# Substitutions in a minibinder against 8-oxo-dGTP diphosphatase

An arginine projecting from a surface loop distinguished the site examined here on 8-oxo-dGTP diphosphatase from Planctomycetota. Around it lay further basic residues and a small nonpolar patch, against which a 92-residue helical minibinder was modelled. All structures and changes in binding described here were computed, and none was measured.

Target sequence: MPNMNAGRTEQPNRTDKTPVTYGILGILQRDGRVLLIQRSRHVRVPLAWCFPGGTIEPGESQPDALVRELHEEVNLIVRPGRHLMTQTKHDGRLVLHCWSAEILDGDLRPNPQEVADLAWLTPAEVRSKAGVLPGTTDILDGIGL

Starting binder: MTFEELAEEAWRAAIDDDDALQFYKQEALEMSVEDFKRFAREQVKPQIRNLIAERLRELGRPTDDLDEIAEIGARLFLDYMLAARRAAKAAQ

The predicted pose of the binder on its target:
């Protein structure tokens, strides 16, 4: 709720003024592994594991949000790749855009205000890992990993 | 709004998406009851407290009773998740 004022998106069969949150998730792959982060104790759903990302700011493009969030959360400089899929959650009130990204530079380091821990995991390891948000494995399925 | 209504709104907001709900249900199922009670108190109650604080500010109300309202919200969250845990264990 608190970080939700990205603007309205019209939904089929809905006349409700419920705000829609738009988010970005980054899919970084290296040596057959994807990067997951553990959410810090300072954010919603604390200590859960998920892909890095966050809320897209008003007027911000998806690629710009991807670059900003990966720098803010894990200290990486990335080049946006492709839009891979979109997840719609919470009856359309949360829309998550998933993008691939190429690491150009930076030393991978958690921002402790947002991220408690980091892991490079194979898709099989992600599927067996405790504490992973269900949407994370749904994304792996959706992108063929 | 009463303390109970504020607490109810806040704890429901804390689980107000499918991923959050399923994550908390899984944690409740995988942890011992004692560990999950500690997790709720230490990790979830502060989130509920923040939501109540924001709501009180929106309503122009003082925060003198914030901890009491947050305790109610945390209890409601815990009761819900432990009931879901019992139902899941019974279905195994």
């Amino acid at each position: 709720m608190p970080n939700m004022n990205a603007g309205r998106t019209e939904q089929p069969n809905r006349t409700d003024k419920t705000p829609v949150t738009y988010g970005i998730l980054g899919i970084l792959q290296r040596d057959g592994r994807v990067l997951l982060i553990q959410r810090s104790r300072h954010v919603r759903v604390p200590l859960a594991w998920c892909f890095p990302g966050g809320t897209i700011e008003p007027g911000e493009s998806q690629p710009d949000a991807l670059v900003r969030e990966l720098h803010e959360e894990v200290n990486l400089i990335v080049r946006p790749g492709r839009h891979l899929m979109t997840q719609t959650k919470h009856d359309g009130r949360l829309v998550l855009h998933c993008w691939s990204a190429e690491i150009l530079d930076g030393d991978l380091r958690p921002n402790p205000q947002e991220v408690a821990d980091l892991a490079w995991l194979t898709p099989a390891e992600v599927r067996s890992k405790a504490g992973v948000l269900p949407g994370t494995t749904d994304i792996l399925d959706g992108i063929g990993l | 709004m009463t303390f109970e209504e504020l607490a109810e709104e806040a704890w429901r907001a804390a689980i107000d998406d499918d991923d959050a709900l399923q994550f908390y249900k899984q944690e409740a199922l995988e942890m011992s009851v004692e560990d999950f009670k500690r997790f709720a108190r230490e990790q979830v109650k502060p989130q509920i407290r923040n939501l109540i604080a924001e709501r009180l500010r929106e309503l122009g109300r003082p925060t003198d009773d914030l901890d009491e309202i947050a305790e109610i919200g945390a209890r409601l969250f815990l009761d819900y998740m432990l009931a879901a845990r019992r139902a899941a264990k019974a279905a195994q």

In the starting model, binder D17 formed a salt bridge with that arginine, target R44, and binder D19 another with target K89. The binder's second helix laid F23 on the nonpolar patch, while its third presented Q43 and Q47 to the target segment from R41 to L47. At each step, a script made one or two substitutions in the running best.

## 1. Y24L/Q43M

Binder Y24, in helix 2, had rested on target V45, and Q43 on target R41 and L47. For the binder carrying Y24L/Q43M, predicted association was disfavored relative to the starting design. The binder adopted a different pose, with L24 only grazing target V45 and M43 lying against target A48. Loss of the original packing may have been responsible, although the two effects could not be separated.

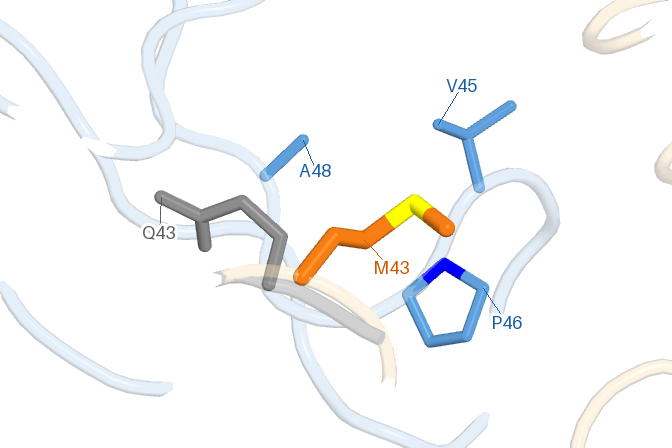
Q43M near target V45, P46 and A48, with the old binder laid onto the new pose (old side chain gray, new orange, target residues blue). Here and below, any dashes link polar atoms that lie close in one sampled model; some don't hold up in repeat predictions, and the text doesn't count them.

## 2. Q47Y

Binder Q47 had hydrogen-bonded to the backbone of target R41 and V43 and leaned on P46. Benchmarked against the running best, the Q47Y variant ranked far lower for predicted binding. No reliable pose emerged. A glutamine amide can both donate and accept hydrogen bonds along an exposed backbone, an arrangement that a bulky phenol probably could not reproduce.

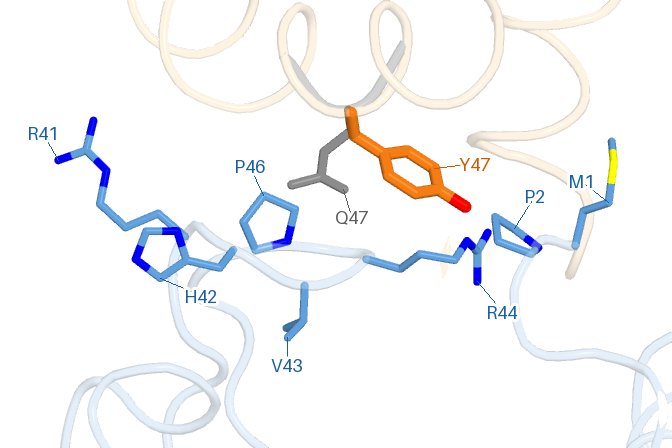
Q47Y laid onto the earlier pose, near target R41, V43, R44 and P46.

## 3. F23Y/Q43D

Binder F23 had nestled among target V45, A48, G131 and L133, while Q43 met target R41 and L47. In this binder, F23Y/Q43D did not appreciably alter predicted binding and was not retained. Y23 kept the ring's contacts and hydrogen-bonded to the backbone of target P46, and D43 formed a salt bridge with target R41. Binder A20 reached target V45, but D16 lost a hydrogen bond to target H90. The new polar contacts may have merely repaid the cost of shedding water.

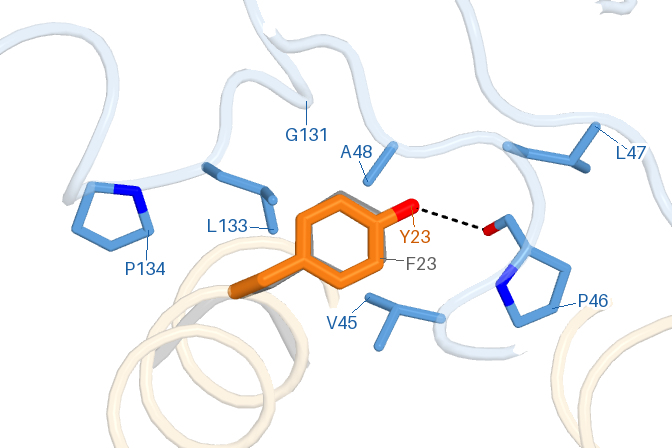
F23Y among target V45, P46, A48, G131 and L133.

## 4. E27P/L51K

Binder E27, in helix 2, had brushed target G131, whereas L51, in helix 3, had no consistent target contact. There was reason to expect that E27P/L51K made binding much weaker. The complex could not be modelled with confidence. Proline can break a helix and lysine can disturb nonpolar packing, so either might have damaged the binder's fold.

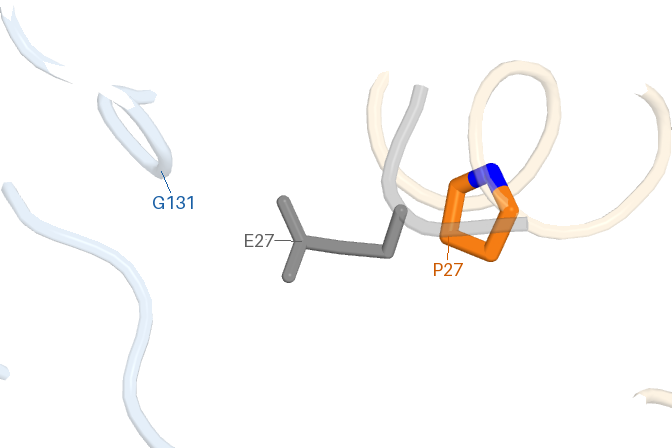
E27P beside target G131.

## 5. Q43N

Binder Q43 had lain against target R41 and L47, and Q43N shortened it by one methylene group. In this variant, the modelled interaction was strengthened, and it became the running best. N43 hydrogen-bonded to target R41 and packed against P46, although binder D16 lost a hydrogen bond to target H90. A closer fit to the loop around P46 plausibly contributed to the gain.

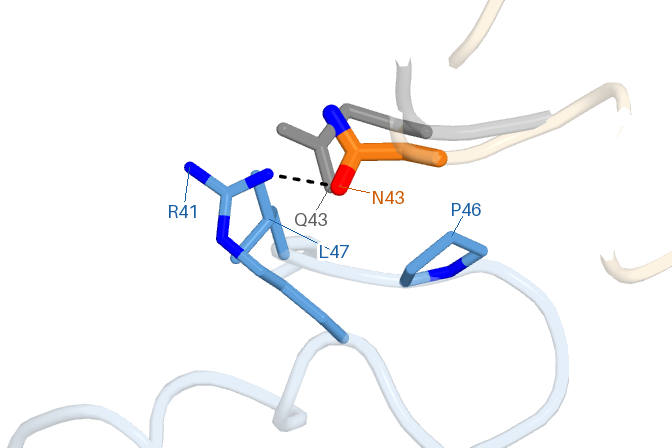
Q43N beside target R41, P46 and L47.

## 6. Q22W/F23T

Binder Q22 had touched target P134, next to the nonpolar patch covered by F23. The Q22W/F23T variant's predicted grip on the target was far looser than before. No dependable pose was found. Threonine was probably too small to replace the aromatic ring, though tryptophan might also have crowded the neighboring surface.

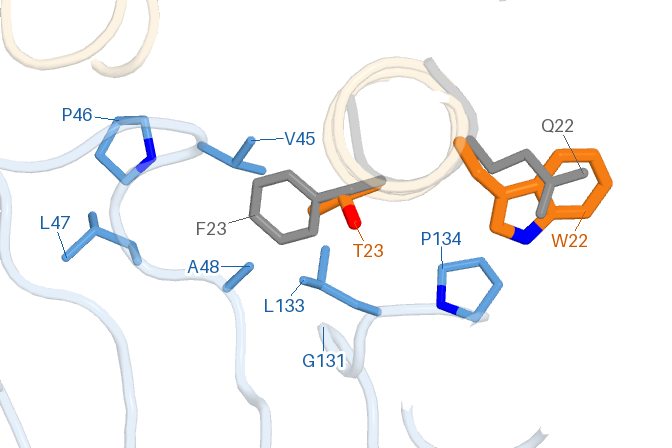
Q22W/F23T laid onto the earlier pose, against target V45, A48, G131, L133 and P134.

## 7. D17N/E42D

Binder D17, in the loop after helix 1, had paired with target R44 and both packed against and hydrogen-bonded to H90; binder E42, in helix 3, had skimmed target R41. For the binder carrying D17N/E42D, computed association was strongly disfavored. Its placement was uncertain. Removing the charge opposite R44 offered a likely explanation, but D17N was not tested alone.

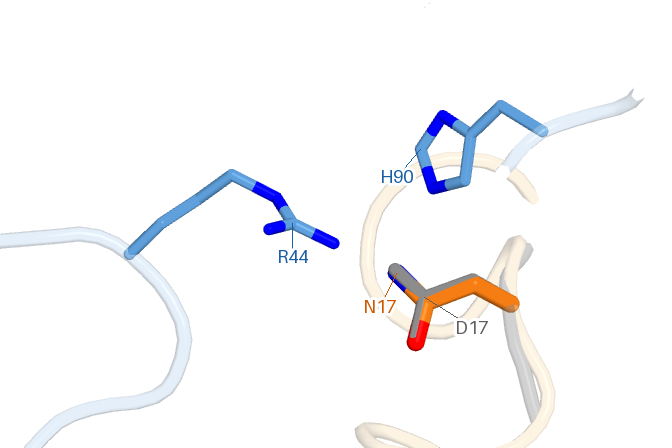
D17N laid onto the earlier pose, near target R44 and H90.

## 8. D19S/F39W

Binder D19 had paired with target K89, touched P134 and hydrogen-bonded to the G135 backbone. Binder F39, in helix 3, had only grazed target P46 and L47. Against the running best, D19S/F39W ranked far lower for predicted binding. S19 met target L133 and hydrogen-bonded to the P134 backbone, while W39 rested on target L47. These contacts may have been poor compensation for the lost salt bridge, although the larger ring could also have contributed.

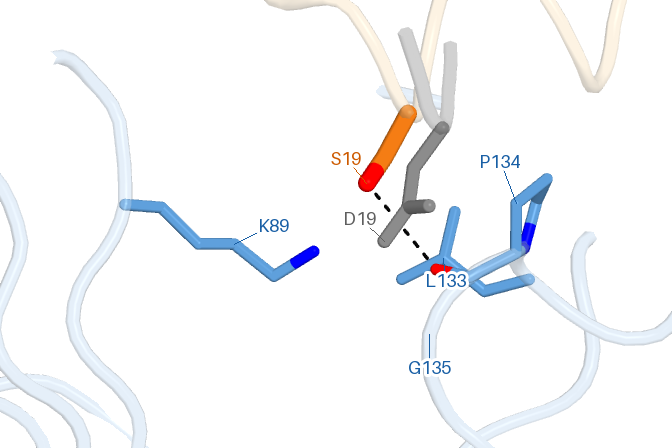
D19S near target K89, L133, P134 and G135.

## 9. A13E

Binder A13, in helix 1, had made no persistent contact with the target. In this binder, A13E left predicted binding essentially unaltered and was not kept. E13 scarcely reached target R44, suggesting that an opposite charge added little without a well-formed salt bridge.

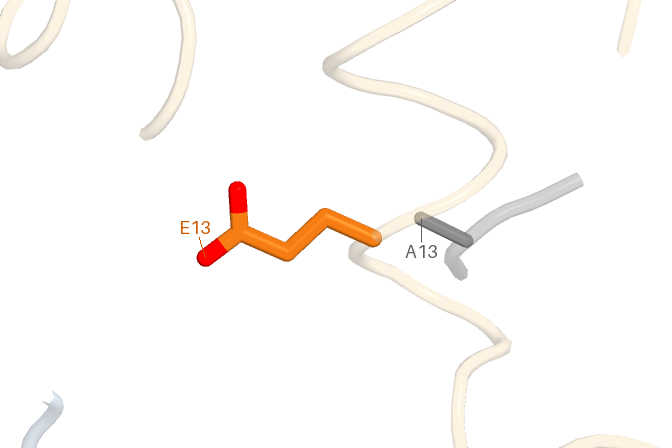
A13E, with no target residue close enough to be drawn.

## 10. A14Q/D18E

In the running best, neither binder A14, in helix 1, nor D18, in helix 2, had engaged the target steadily. There was reason to expect that A14Q/D18E made binding stronger, and both substitutions were carried forward. Q14 lightly touched target R44 and E18 still lacked a stable partner, but binder D16 gained a salt bridge with R44. The benefit may therefore have been indirect, and could not be assigned to either substitution.

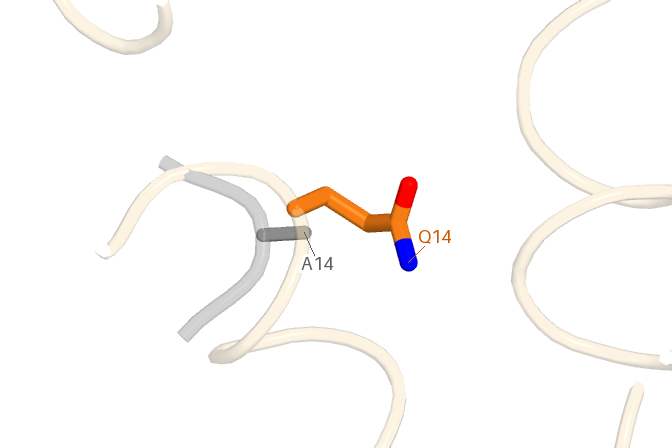
A14Q, with no target residue within drawing range.

## 11. Q14D/E42P

Binder Q14 and E42 had made marginal contact with target R44 and R41, respectively. In the Q14D/E42P variant, the predicted interaction was greatly weakened. The binder could not be placed reliably. Proline may have distorted helix 3 immediately before binder N43, although an effect of the added aspartate remained possible.

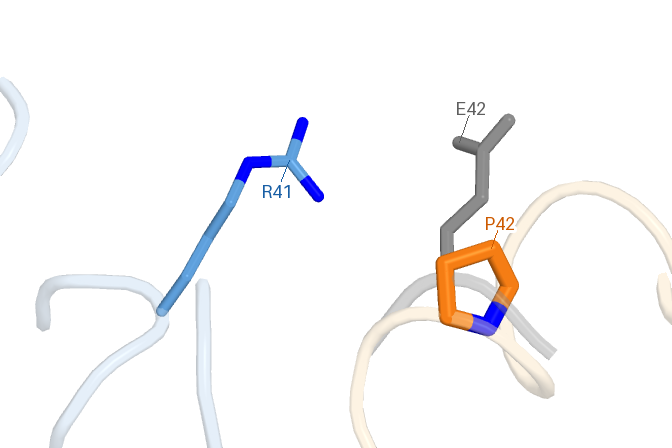
E42P laid onto the earlier pose, beside target R41.

## 12. F3P/E27R

Binder F3, at the start of helix 1, had no lasting target contact, and E27 lay just within reach of target G131. The F3P/E27R variant's modelled grip was tighter than before, making it the running best. P3 remained unengaged, and R27 only brushed target A130 and G131. These contacts did not explain the gain.

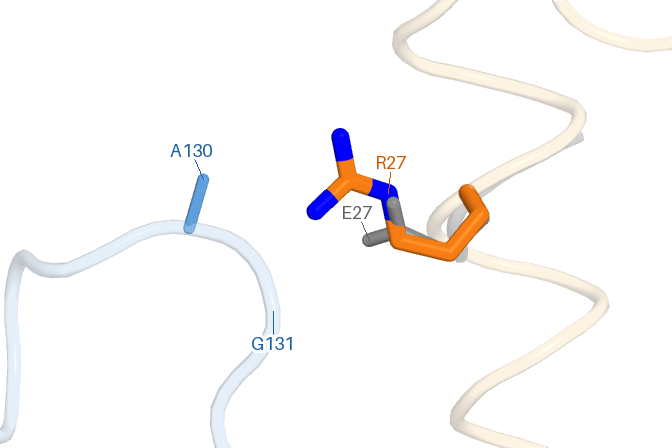
E27R beside target A130 and G131.

## 13. D16E/N43D

Binder D16 had paired with target R44 and hydrogen-bonded through its own backbone to target H90. Binder N43 had hydrogen-bonded to target R41 and touched P46 and L47. With D16E/N43D, predicted association was on par with the running best, which was retained. E16 packed against and hydrogen-bonded to target H90 but no longer paired with R44, while D43 met target P46 and formed a salt bridge with R41. Amid smaller packing changes, one salt bridge may simply have replaced another.

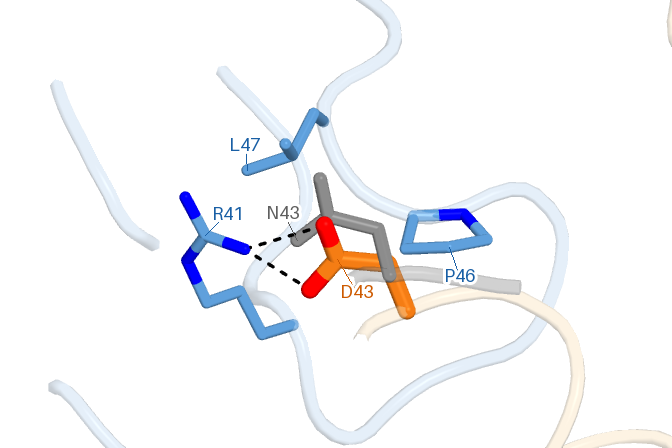
N43D beside target R41, P46 and L47.

## 14. N43M/Q47Y

Binder N43 and Q47 had both hydrogen-bonded to the target's R41 loop and rested on P46. Benchmarked against the running best, N43M/Q47Y ranked far lower for computed binding. M43 lay against target R41, P46 and L47, and Y47 against target V43 and R44, while the backbone of binder Q14 gained a hydrogen bond to R44. The bonds from position 47 to the target backbone had disappeared, a likely cause given step 2.

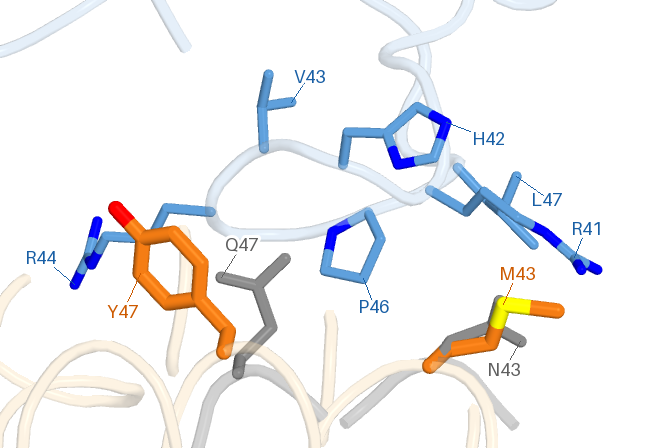
N43M/Q47Y along target R41, V43, R44, P46 and L47.

## 15. D17P/F39I

Binder D17 had paired with target R44 and leaned on H90, while binder F39 skimmed target P46 and L47. In this binder, D17P/F39I sharply reduced predicted binding. The pose changed, with P17 retaining only target H90 and I39 meeting target H42, V43, R44 and P46. As in step 7, loss of the carboxylate was a plausible cause, though again not an isolated one.

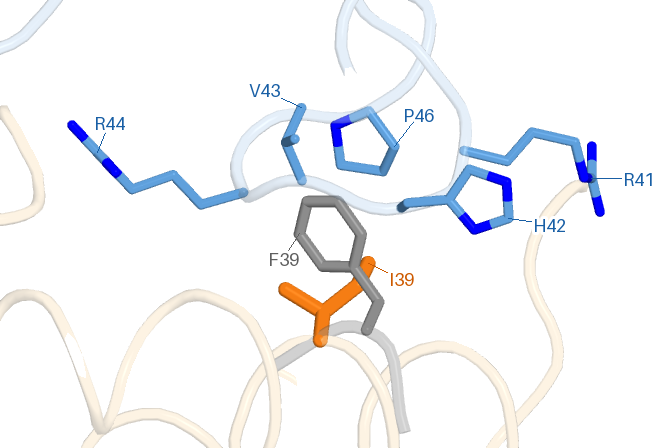
F39I near target H42, V43, R44 and P46, with the old binder laid onto the new pose.

## 16. A13L/F39L

By this stage, the backbone of binder A13 hydrogen-bonded to target R44, and F39 still bordered target P46 and L47. There was reason to expect that A13L/F39L made binding weaker. L13 preserved the backbone bond, but L39 made no steady target contact and binder N43 lost its packing against target L47. The phenyl ring may have supported this edge of the interface.

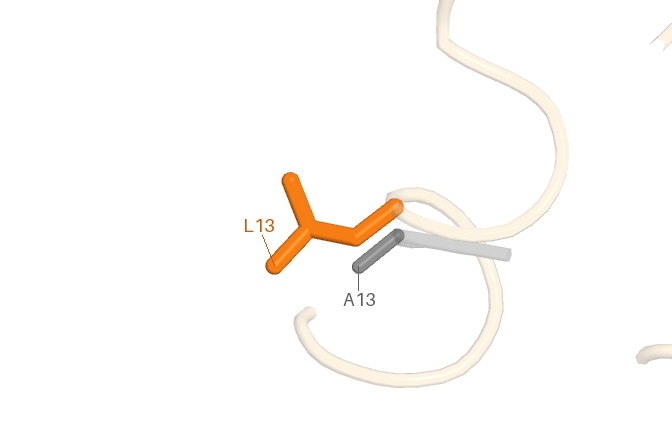
A13L, with no target residue near enough to appear.

## 17. Y24W

Binder Y24 had made only glancing contact with target V45 and P46 in the running best. In the Y24W variant, the computed interaction was weakened. W24 settled against target P46, so added contact did not account for the result; the larger indole may have fitted this loop less comfortably.

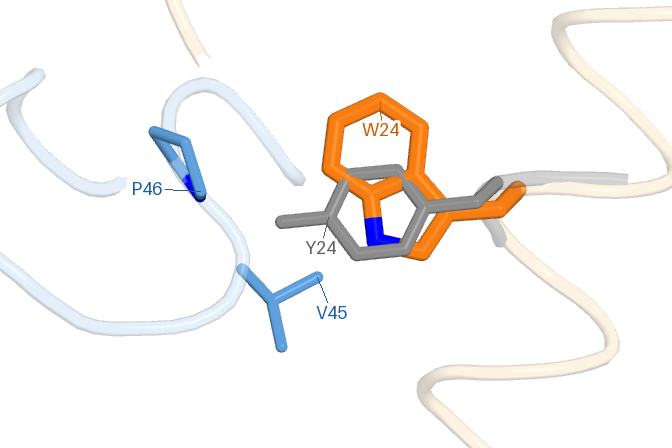
Y24W beside target V45 and P46.

## 18. N43M

Binder N43 had combined a hydrogen bond to target R41 with packing against P46 and L47. The N43M variant's predicted grip was about as tight as before, and asparagine was kept. M43 rested on all three residues, the binder's Q14 backbone bonded to target R44, and binder D19 reached target L133. These contacts apparently made up for the lost hydrogen bond, which further implicated Q47Y in step 14.

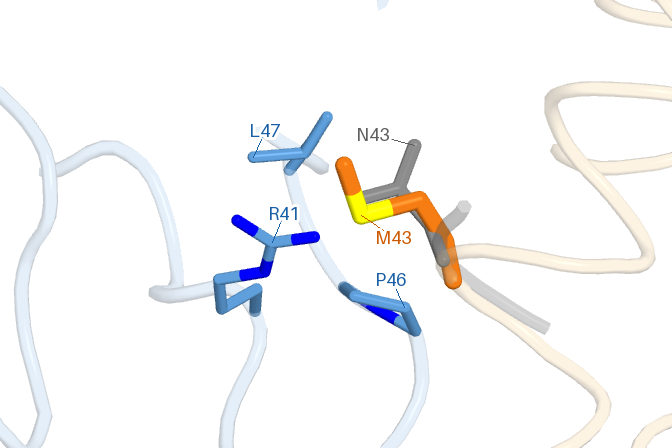
N43M beside target R41, P46 and L47.

## 19. A13Y/F23L

Binder A13 had bonded through its backbone to target R44, and F23 had covered target V45, A48, G131 and L133. For the binder carrying A13Y/F23L, predicted association was disfavored relative to the running best. Y13 kept the bond and packed against target R8 and R44, whereas L23 lost target V45. The pose shifted, adding contacts for binder Q22 and R27 but bringing binder D19 near target D138. Poorer coverage of the patch and repulsion between these aspartates may have outweighed the gains.

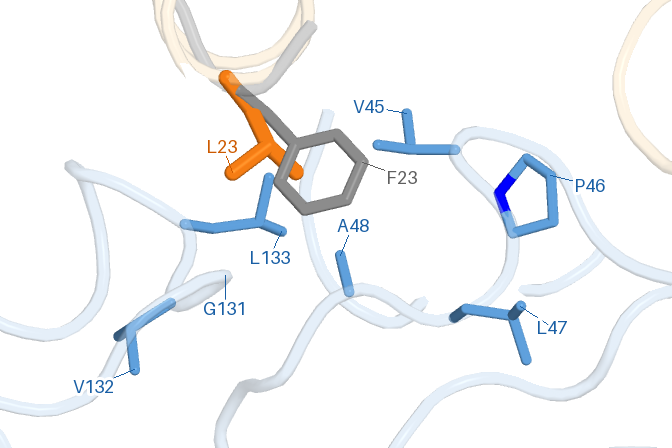
F23L among target V45, A48, G131 and L133.

## The resulting design and the preferences of the site

The best design overall arose in step 12 and carried F3P/A14Q/D18E/E27R/Q43N. It ranked far above the starting binder for predicted binding, and its interface was modelled with confidence.

Final binder: MTPEELAEEAWRAQIDDEDALQFYKQRALEMSVEDFKRFARENVKPQIRNLIAERLRELGRPTDDLDEIAEIGARLFLDYMLAARRAAKAAQ

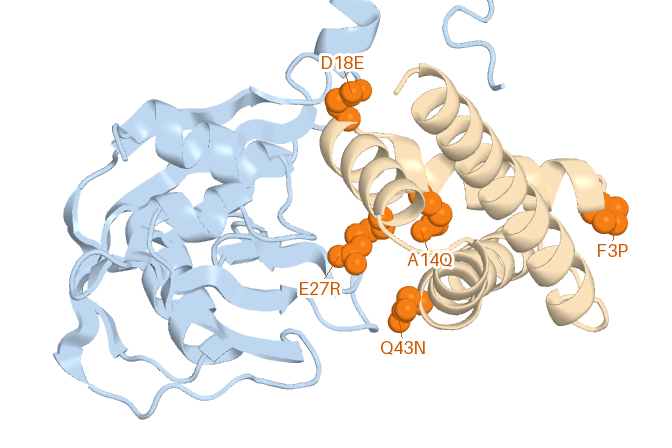
The final complex, with the target pale blue, the binder pale orange and the side chains that differ from the start as orange spheres.

The predictions favored a binder that flanked an aromatic contact with well-placed polar groups. Binder D16 and D17 supplied carboxylates to target R44, and binder D19 supplied one to target K89. Every variant lacking the acid at position 17 or 19 fared far worse, although each carried a second substitution. With the same caveat, the target patch of V45, A48, G131 and L133 preferred phenylalanine or tyrosine at binder position 23 to leucine or threonine.

Along the target's R41 loop, the models favored glutamine at binder position 47, where its amide could bond to the backbone. Binder position 43 was more permissive: asparagine improved on glutamine, while methionine, and aspartate alongside D16E, matched asparagine, each in a model where it packed against target P46. The predictions argued against tyrosine at binder position 47, tryptophan at 24 and, more tentatively, replacement of binder F39 or proline within the two helices bearing F23 and Q47.